Designing an antibody Fv against a pyridoxamine 5'-phosphate oxidase family protein

The site posed a problem of mixed chemistry: acidic loops lay among tyrosines, aliphatic side chains and exposed backbone, so a binder had to cover nonpolar surface while finding partners for polar groups that it took out of water. The target was a pyridoxamine 5'-phosphate oxidase family protein from Latilactobacillus curvatus, possibly a single domain of it. All structures and binding effects were computed, and none was measured experimentally.

Target sequence: MRKFQKFVNQTNEMMLSTSDENGQPSSRQMRFIVLDDAPNIWYFGTAPDTPKIEELDRGLAAIHTMPTSEGMTIASSRLRVYRAQYKLDELADYYNAQVPGFMDSLSAEDREREIIYAIELKSARLDSWTQHEEVTFIND

Starting Fv: VH: EVHLVESGGALVKPGGSLKLSCAASGFNFGFRSASWVRQTPDKRLEWVATIYQGGSLIYYPDSVKGQFTISRDNAKNTLYLQMSSLKSEDTAMYYCSIKDISGARYWGQGTSVTVSS VL: DVLMTQTPLSLPVSLGDQASISCKSSQSLLNFKGINLLEWYLQKPGQSPKLLVYKASNRFSGVPDRFSGSGSGTDFTLKISRVEAEDLGTYYCFQTSYYSYAFGGGTKLEIK

The two are predicted to dock like this:
């Protein structure tokens, strides 16, 4: 838990992997933010009207962060993806702190249209060349 | 304008079951983390369950783990608490609450559960 | 589990007095972002608890300036600079820095 909390503060960038209805995978790089009270719930925004939306709405994904400066990655495929009922502008302070420039890169119209997703991690792996740890966030 | 209304409290015999509901309403109705809290007759407040907005992150104290089940129906804006094997020590006023993004927390007025023979 | 110890259990005052209520946790409440997720509540008979302070020191909207929260880590204090009749009731601290949430035992603020 404490290592996860440390490294979640060191990253805002992940490869997000989803699949279509036939199981064909696709991946893209996404920036994400973390709110104040749950280090294992990550949020990201995406534009509407793309094939990614249908894939995300199926609720399954995998994530793999870019390595931190200490060479650690966070990965998970035990997670749930769903639409969060936030407007992008409600998250502006978090984006400005954690992903500088993101809010300014969008027009007012694009900010209004952005769809916010949440990723709830049920477990995660922390990996480097020398360290391997699994963290579980749910009580079965 | 978050408004929370608990319901389903009743007089129940020991060993019985009861399901509480909490209806949420307001313009910025968020599927934020939601919790059940109870206040026992001695006025102590006890946290009994939390569920995050996706419904998969759920937490209980040891005192009610395996006895209570929290759930939510986001389409109906409703939070539930399923209580089983009720004991006299479960007698309390049950409140639901939600947390907004700023960290502020909102509460309903409560529903009363009495477990007595 | 985090144990929350709240003192005193009863605090008799005269109107206009300064009041101070202590809450101590068995573990540091600094979370992964360095934030103390500690809340203070006032409950009057027949009412639900009302939020006064969140994140240890942020006054909730509409709460008078005479209420102030302070502290960090394991030791927290709620101060009322000039007690008014509407301030009487039972005060609770509540931590959510860990997923196993916990309340303090309560402090009854009452007239001498």
């Amino acid at each position: 838990m404490r290592k996860f909390q440390k490294f979640v503060n060191q990253t805002n960038e992940m490869m997000l992997s989803t699949s279509d209805e036939n199981g064909q995978p696709s991946s893209r790089q996404m920036r994400f933010i973390v709110l104040d009270d749950a280090p294992n719930i990550w949020y990201f925004g995406t534009a509407p009207d793309t094939p990614k939306i249908e894939e995300l709405d199926r609720g399954l994904a995998a994530i793999h962060t870019m390595p931190t400066s200490e060479g650690m990655t966070i990965a998970s495929s035990r997670l749930r993806v769903y639409r969060a009922q936030y407007k992008l502008d409600e998250l502006a302070d978090y984006y400005n702190a954690q992903v500088p420039g993101f809010m300014d890169s969008l027009s007012a119209e694009d900010r209004e249209r952005e769809i916010i997703y949440a990723i709830e991690l049920k477990s995660a792996r922390l990996d480097s060349w020398t360290q391997h740890e699994e963290v579980t966030f749910i009580n079965d | 304008e978050v408004h929370l209304v608990e319901s389903g409290g009743a007089l129940v015999k020991p060993g019985g079951s009861l399901k509480l509901s909490c209806a949420a309403s307001g313009f910025n109705f968020g599927f934020r983390s939601a919790s059940w809290v109870r206040q026992t007759p001695d006025k102590r407040l006890e946290w009994v369950a939390t569920i995050y907005q996706g419904g998969s992150l759920i937490y209980y104290p040891d005192s009610v783990k395996g006895q209570f089940t929290i759930s939510r129906d986001n389409a109906k804006n409703t939070l539930y608490l399923q209580m089983s094997s009720l004991k006299s020590e479960d007698t309390a006023m049950y409140y639901c609450s939600i947390k907004d993004i700023s960290g502020a927390r909102y509460w309903g007025q409560g529903t009363s559960v009495t477990v007595s023979s | 589990d985090v144990l929350m110890t709240q003192t005193p259990l009863s605090l008799p005052v005269s109107l206009g007095d300064q009041a101070s209520i202590s809450c101590k946790s068995s573990q540091s409440l600094l979370n992964f972002k360095g934030i103390n997720l500690l809340e203070w509540y006032l409950q009057k008979p027949g009412q639900s608890p009302k939020l006064l302070v969140y994140k240890a020191s942020n006054r909730f909207s509409g709460v008078p300036d005479r209420f102030s929260g302070s502290g960090s880590g394991t030791d927290f204090t709620l101060k009322i600079s000039r007690v008014e009749a509407e301030d009487l009731g039972t005060y609770y601290c509540f931590q959510t820095s860990y997923y196993s949430y916990a309340f303090g035992g309560g402090t009854k603020l009452e007239i001498k």

The prefixes H: and L: mark the binder's heavy and light chains, and unprefixed residues belong to the target. Numbering runs sequentially along each chain and follows no antibody scheme. Each variant was made from, and compared with, the working design, meaning the best one so far.

Variant 1. For the H:S33I and H:Q53E variant, predicted affinity improved greatly. In CDR-H1, H:Ser33 had made no steady contact, whereas isoleucine packed against Asp37. In CDR-H2, H:Gln53 had rested on Tyr82, and glutamate added packing and a hydrogen bond with Tyr43. A carboxylate is a good acceptor for a tyrosine hydroxyl, and the larger isoleucine may have filled a gap, but their shares of the gain could not be separated. H:Ser56 lost its hydrogen bond to Glu120 along the way. Both mutations entered the working design.

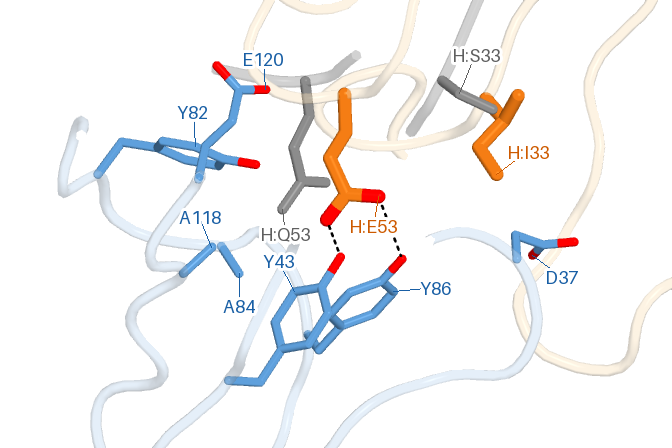
H:Q53E and H:S33I are shown near Asp37, Tyr43 and Tyr82, with old side chains in gray, new ones in orange and target residues in blue. These views use one predicted model apiece and draw its polar contacts as dashes; the description keeps to bonds found in a majority of the models.

Variant 2. Carrying H:L57K and L:F32M, the Fv was predicted to be a far weaker binder than the working design. H:Leu57 in CDR-H2 had lain against Ile41 and Ile138. L:Phe32 in CDR-L1 had covered Gln5, Val8, Val34, Asp36, Ala38 and Pro39, while its backbone bonded to Asn9. The variant could not be placed reliably on the target, so its contacts were unknown. A charge beside two isoleucines, or a flexible chain in place of a broad ring, could each have been costly. Neither mutation was kept.

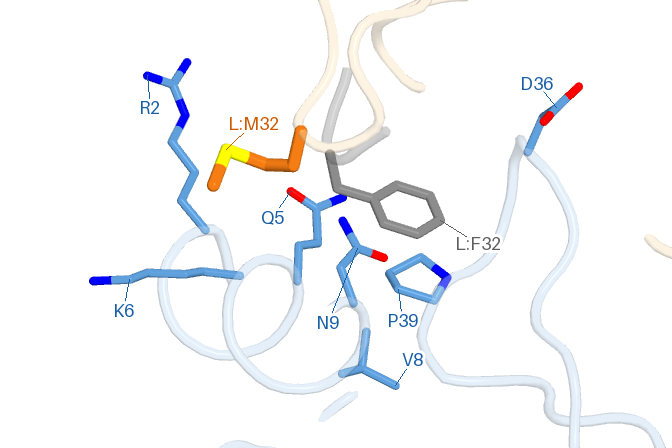
L:F32M is shown with Gln5, Val8, Asn9, Asp36 and Pro39.

Variant 3. With H:F31N swapped in, the Fv ended up a stronger binder in the model. H:Phe31 in CDR-H1 had packed on Gln85 and bonded to Tyr86 through its backbone. Asparagine preserved both interactions, packed on Tyr86 as well, and formed a hydrogen bond to the Gln85 backbone, as did nearby H:Asn28. This loop of the target apparently suited a small amide, which could pair with exposed backbone as a phenyl ring could not. The mutation was carried forward.

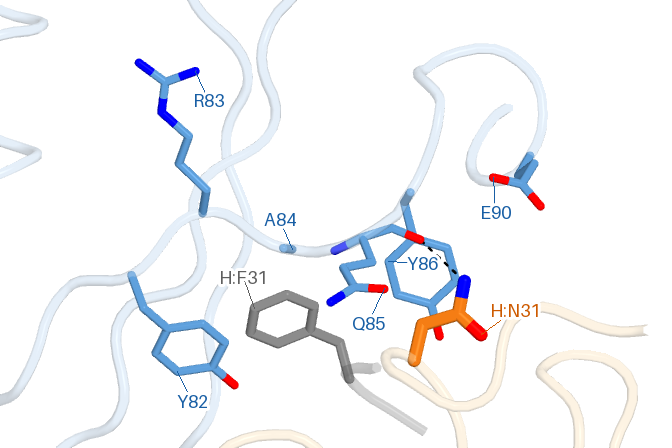
H:F31N is shown beside Gln85 and Tyr86.

Variant 4. L:F32Y yielded a binder expected to grip the target about as firmly as the working design. Tyrosine retained most of the phenylalanine's packing and added hydrogen bonds to the backbone of Leu35, Asp37 and Ala38. However, the Val8 contact disappeared, along with the salt bridge from L:Lys33 to Asp36. The new bonds may only have repaid those losses and the cost of taking a hydroxyl out of water. L:Phe32 stayed.

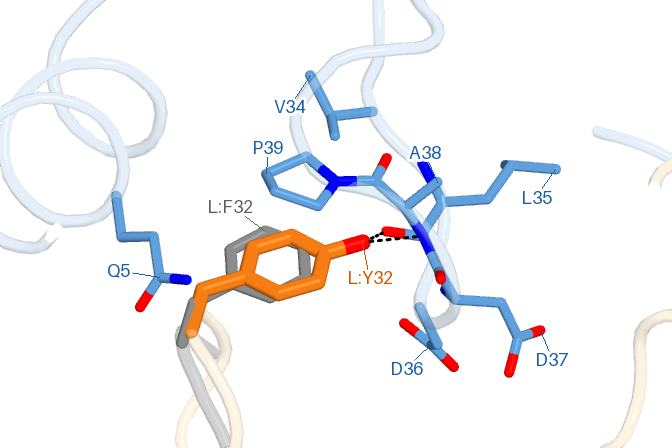
L:F32Y is shown with Gln5 and the stretch from Val34 to Pro39.

Variant 5. With H:G30D, H:K99S and H:I101M, predicted engagement of the target waned sharply. Aspartate at H:30 packed on Gln85, which glycine had only grazed. In CDR-H3, serine could not replace the salt bridge from H:Lys99 to Asp37, and H:Ile33 and H:Tyr52 also lost their hold on that residue. Methionine packed on Leu35, Tyr86 and Tyr94 as H:Ile101 had, but without the backbone hydrogen bond to Tyr94. The loss of partners around Asp37 was a plausible cause, although no mutation was tested alone. All three were dropped.

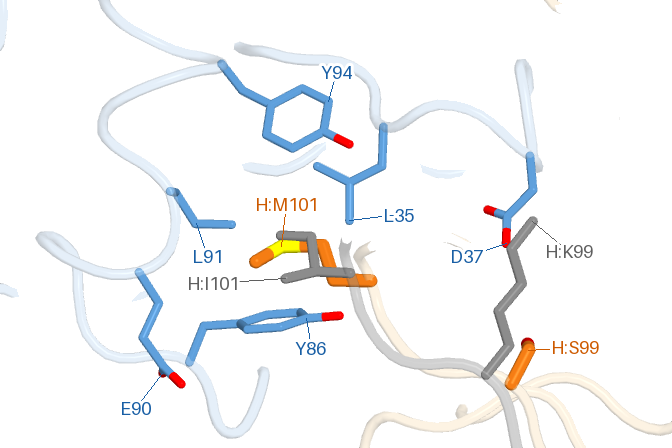
H:I101M and H:K99S are shown with Leu35, Asp37, Tyr86 and Tyr94.

Variant 6. With H:G54Q, H:L57Q and L:F32L, computed binding deteriorated severely. H:Gly54 in CDR-H2 had bonded to Arg80 through its backbone, and glutamine also bonded to Arg80 while packing on Tyr82. H:Gln57 gained a hydrogen bond to Asn40 but left Ile41. Leucine at L:32 lost the ring's contacts with Val8 and Ala38 and the backbone bond to Asn9. As in variant 2, H:57 and L:32 changed together, so neither could be singled out, but the new polar contacts seemed a poor exchange for nonpolar packing. The working design was unchanged.

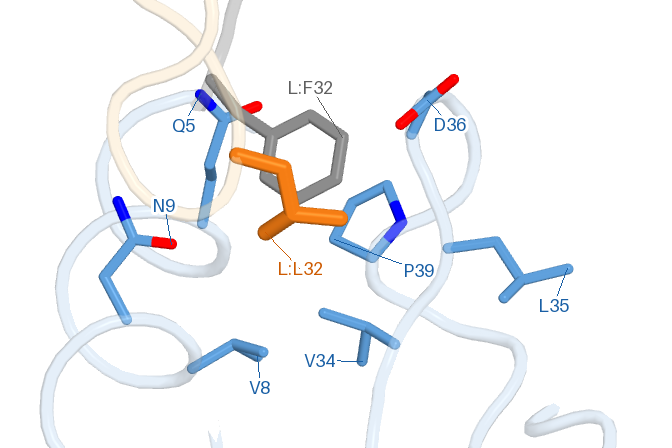
L:F32L is shown with Gln5, Val8, Val34, Asp36 and Pro39.

Variant 7. For the H:I33L and H:K99Y variant, predicted affinity declined. Both new side chains packed on Asp37, as their predecessors had, but tyrosine could not form the lysine's salt bridge. Together with variant 5, this suggested that Asp37 needed a positive charge nearby as well as cover. The altered branching at H:33 may also have mattered. Neither mutation was retained.

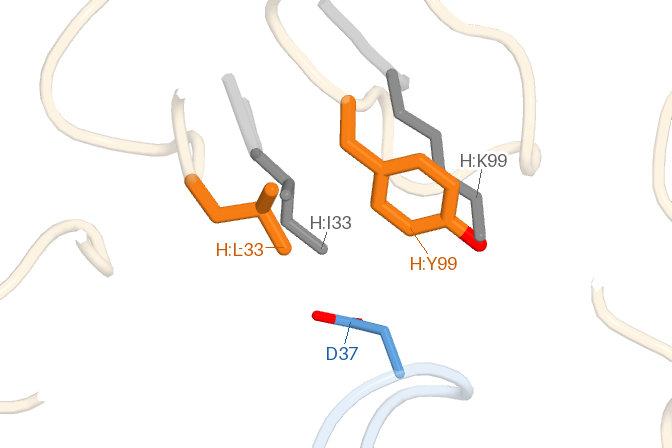
H:K99Y and H:I33L are shown next to Asp37.

Variant 8. Carrying L:I35K, L:L37G and L:K55H, the Fv was probably a weaker binder, according to the model. In CDR-L1, lysine at L:35 added a salt bridge to the packing that isoleucine had made on Asp36, while glycine removed the marginal contacts of L:Leu37. In CDR-L2, histidine lost the salt bridge from L:Lys55 to Asp36, and L:Lys33 also slipped from Val34 and Leu35. Supplying the charge from another position apparently did not make up for these changes. The set was discarded.

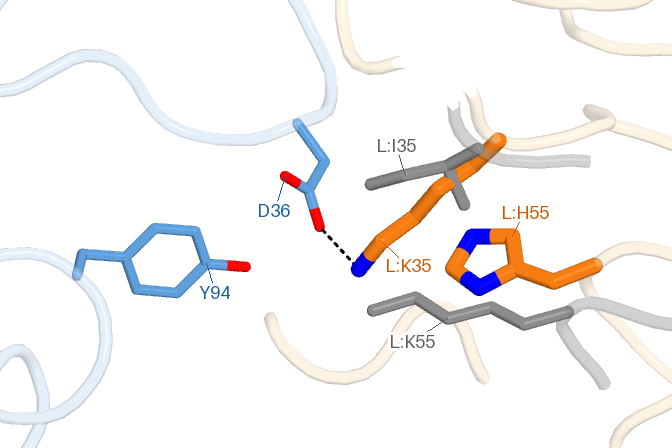
L:I35K and L:K55H are shown with Asp36 and Tyr94.

Variant 9. With L:K33Y swapped in, the Fv ended up a weaker predicted binder. L:Lys33 in CDR-L1 had formed a salt bridge with Asp36, bonded to the Val34 backbone and packed on Leu35 and Asp36. Tyrosine packed on Asn9 and Val34 instead, and neighboring L:Phe32 lost Val8 and Val34. This single mutation suggested that a flexible cation fitted the acidic loop better than a neutral ring did. The lysine was kept.

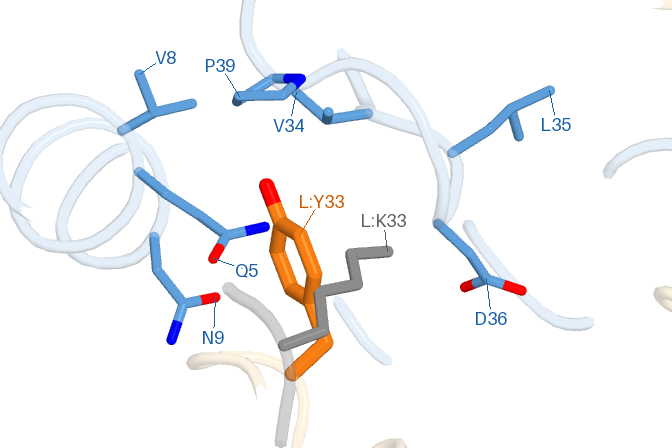
L:K33Y is shown with Asn9, Val34, Leu35 and Asp36.

Variant 10. H:N31Q and H:E53Q yielded a binder expected to grip the target less firmly. Glutamine at H:31 reproduced the asparagine's contacts with Gln85 and Tyr86. Glutamine at H:53, the starting residue, lost the hydrogen bond to Tyr43 and only brushed its surroundings. The contacts therefore pointed to the missing carboxylate, in keeping with variant 1, though a cost from the longer amide at H:31 could not be excluded. Both mutations were set aside.

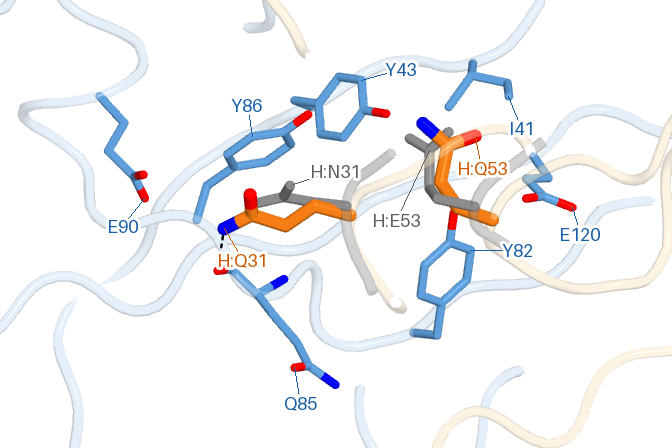
H:N31Q and H:E53Q are shown with Tyr43, Tyr82, Gln85 and Tyr86.

Variant 11. With H:S56N and L:K33R, modelled engagement of the target persisted essentially unchanged. H:Ser56 in CDR-H2 had made only glancing contacts, while asparagine packed on Arg80 and bonded to Glu120, although H:Gly54 lost its bond to Arg80. Arginine at L:33 maintained the Asp36 salt bridge and traded the Val34 and Leu35 contacts for packing on Tyr94. Either cation seemed acceptable there, unless opposing effects of the two mutations had cancelled. Neither was adopted.

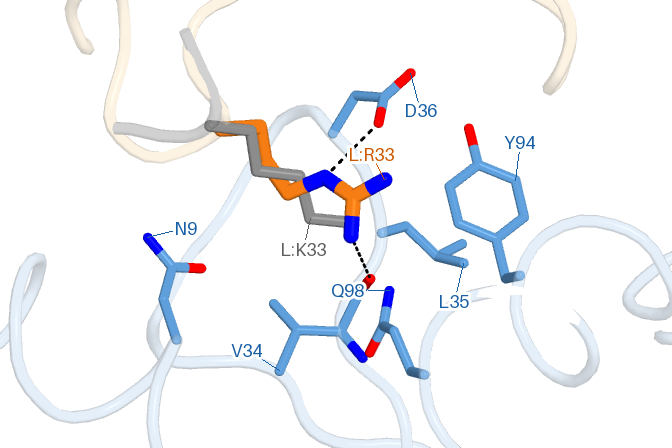
L:K33R is shown with Val34, Leu35, Asp36 and Tyr94.

Variant 12. With H:I101L, L:F32V and L:K33Q, predicted binding deteriorated. Leucine kept the packing of H:Ile101 but lacked its backbone bond to Tyr94. Valine at L:32 packed only on Gln5 and Pro39, though the backbone bond to Asn9 survived. Glutamine at L:33 gave up the Asp36 salt bridge and scarcely reached the target. CDR-L1 thus lost both bulk and charge, a likely but unisolated cause. The working design stood.

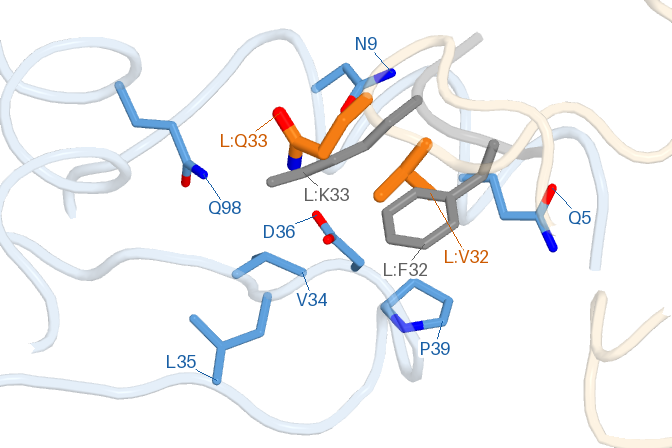
L:F32V and L:K33Q are shown with Gln5, Asn9, Val34, Asp36 and Pro39.

Variant 13. For the H:Y52F, H:S56T and L:S100P variant, predicted affinity improved. Phenylalanine at H:52 in CDR-H2 still packed on Asp37, Ala38 and Ile41, without the tyrosine's hydrogen bond to the Asp37 backbone. Threonine at H:56 turned the serine's glancing contacts into hydrogen bonds with Arg80 and Glu120 and packing on Arg80, perhaps because branching held its hydroxyl in place. Further along, the H:Ile58 backbone bonded to Asn139 and Asp140. Neither serine nor proline at L:100 in CDR-L3 touched the target steadily, so contacts did not explain any effect there. All three were carried forward, with the credit undivided.

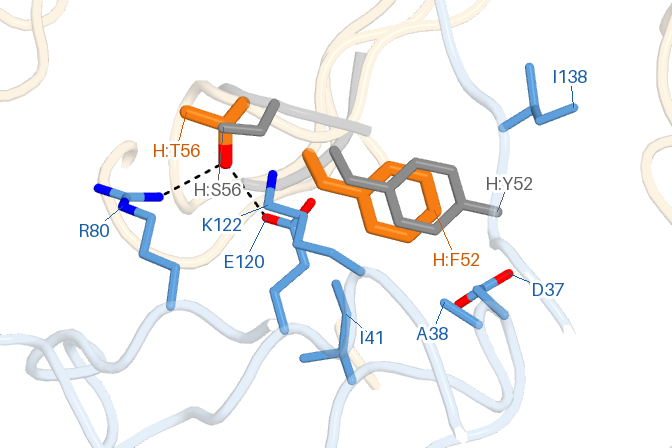
H:Y52F and H:S56T are shown with Asp37, Ala38, Ile41, Arg80 and Glu120.

Variant 14. Carrying H:G30A, H:N31V and L:K55S, the Fv was expected to be a weaker binder than the working design. Alanine added packing on Gln85. Valine kept the other contacts of H:Asn31 but could not donate its hydrogen bond to the Gln85 backbone. Serine at L:55 lost the Asp36 salt bridge, as histidine had in variant 8. Either polar loss could have outweighed the extra packing, and the mutations were not kept.

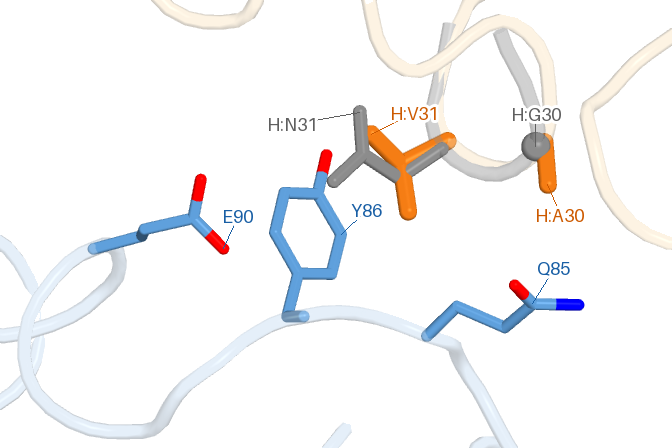
H:N31V and H:G30A are shown with Gln85, Tyr86 and Glu90.

The best design overall was variant 13, which carried H:F31N, H:S33I, H:Y52F, H:Q53E, H:S56T and L:S100P. It was predicted to bind far better than the starting Fv, and its interface was modelled with confidence.

Final Fv: VH: EVHLVESGGALVKPGGSLKLSCAASGFNFGNRIASWVRQTPDKRLEWVATIFEGGTLIYYPDSVKGQFTISRDNAKNTLYLQMSSLKSEDTAMYYCSIKDISGARYWGQGTSVTVSS VL: DVLMTQTPLSLPVSLGDQASISCKSSQSLLNFKGINLLEWYLQKPGQSPKLLVYKASNRFSGVPDRFSGSGSGTDFTLKISRVEAEDLGTYYCFQTSYYPYAFGGGTKLEIK

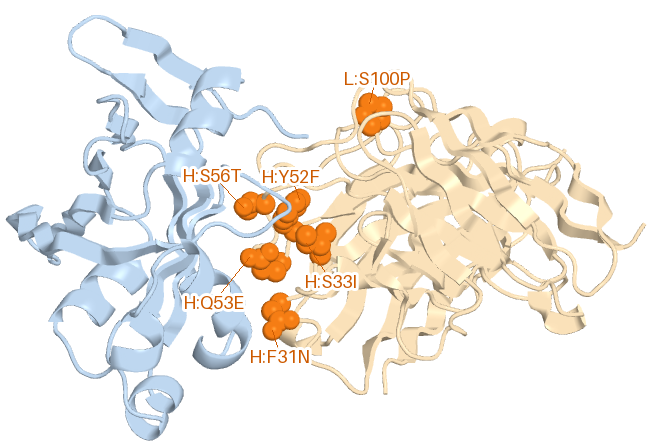
The whole final complex is shown with the target in pale blue, the binder in pale orange and the side chains that differ from the start as orange spheres.

For this target, the predictions favored positive charge around the acidic loop: H:Lys99 at Asp37, and L:Lys33 (or possibly arginine) and L:Lys55 at Asp36. They favored an aromatic ring at L:32 over the patch around Val34 and Pro39, with phenylalanine and tyrosine about equal. The preferred design placed nonpolar side chains at H:33 and H:52 against Asp37, at H:57 against Ile41, and at H:101 against Leu35, Tyr86 and Tyr94. Its polar partners were a short amide at H:31 for the Gln85 backbone, a carboxylate at H:53 for Tyr43 and Tyr82, and a hydroxyl at H:56 for Arg80 and Glu120, while the H:Ile58 and H:Tyr60 backbones and H:Lys65 held the end of the target chain.

The predictions disfavored variants that neutralized the lysines facing Asp36 and Asp37, removed the ring at L:32 or made H:57 polar. Only the preferences at H:31 and L:33, and the tolerance for tyrosine at L:32, rested on single mutations, and the rest were inferred from combinations. Added hydrogen bonds or packing brought no assured gain when established contacts were lost in exchange.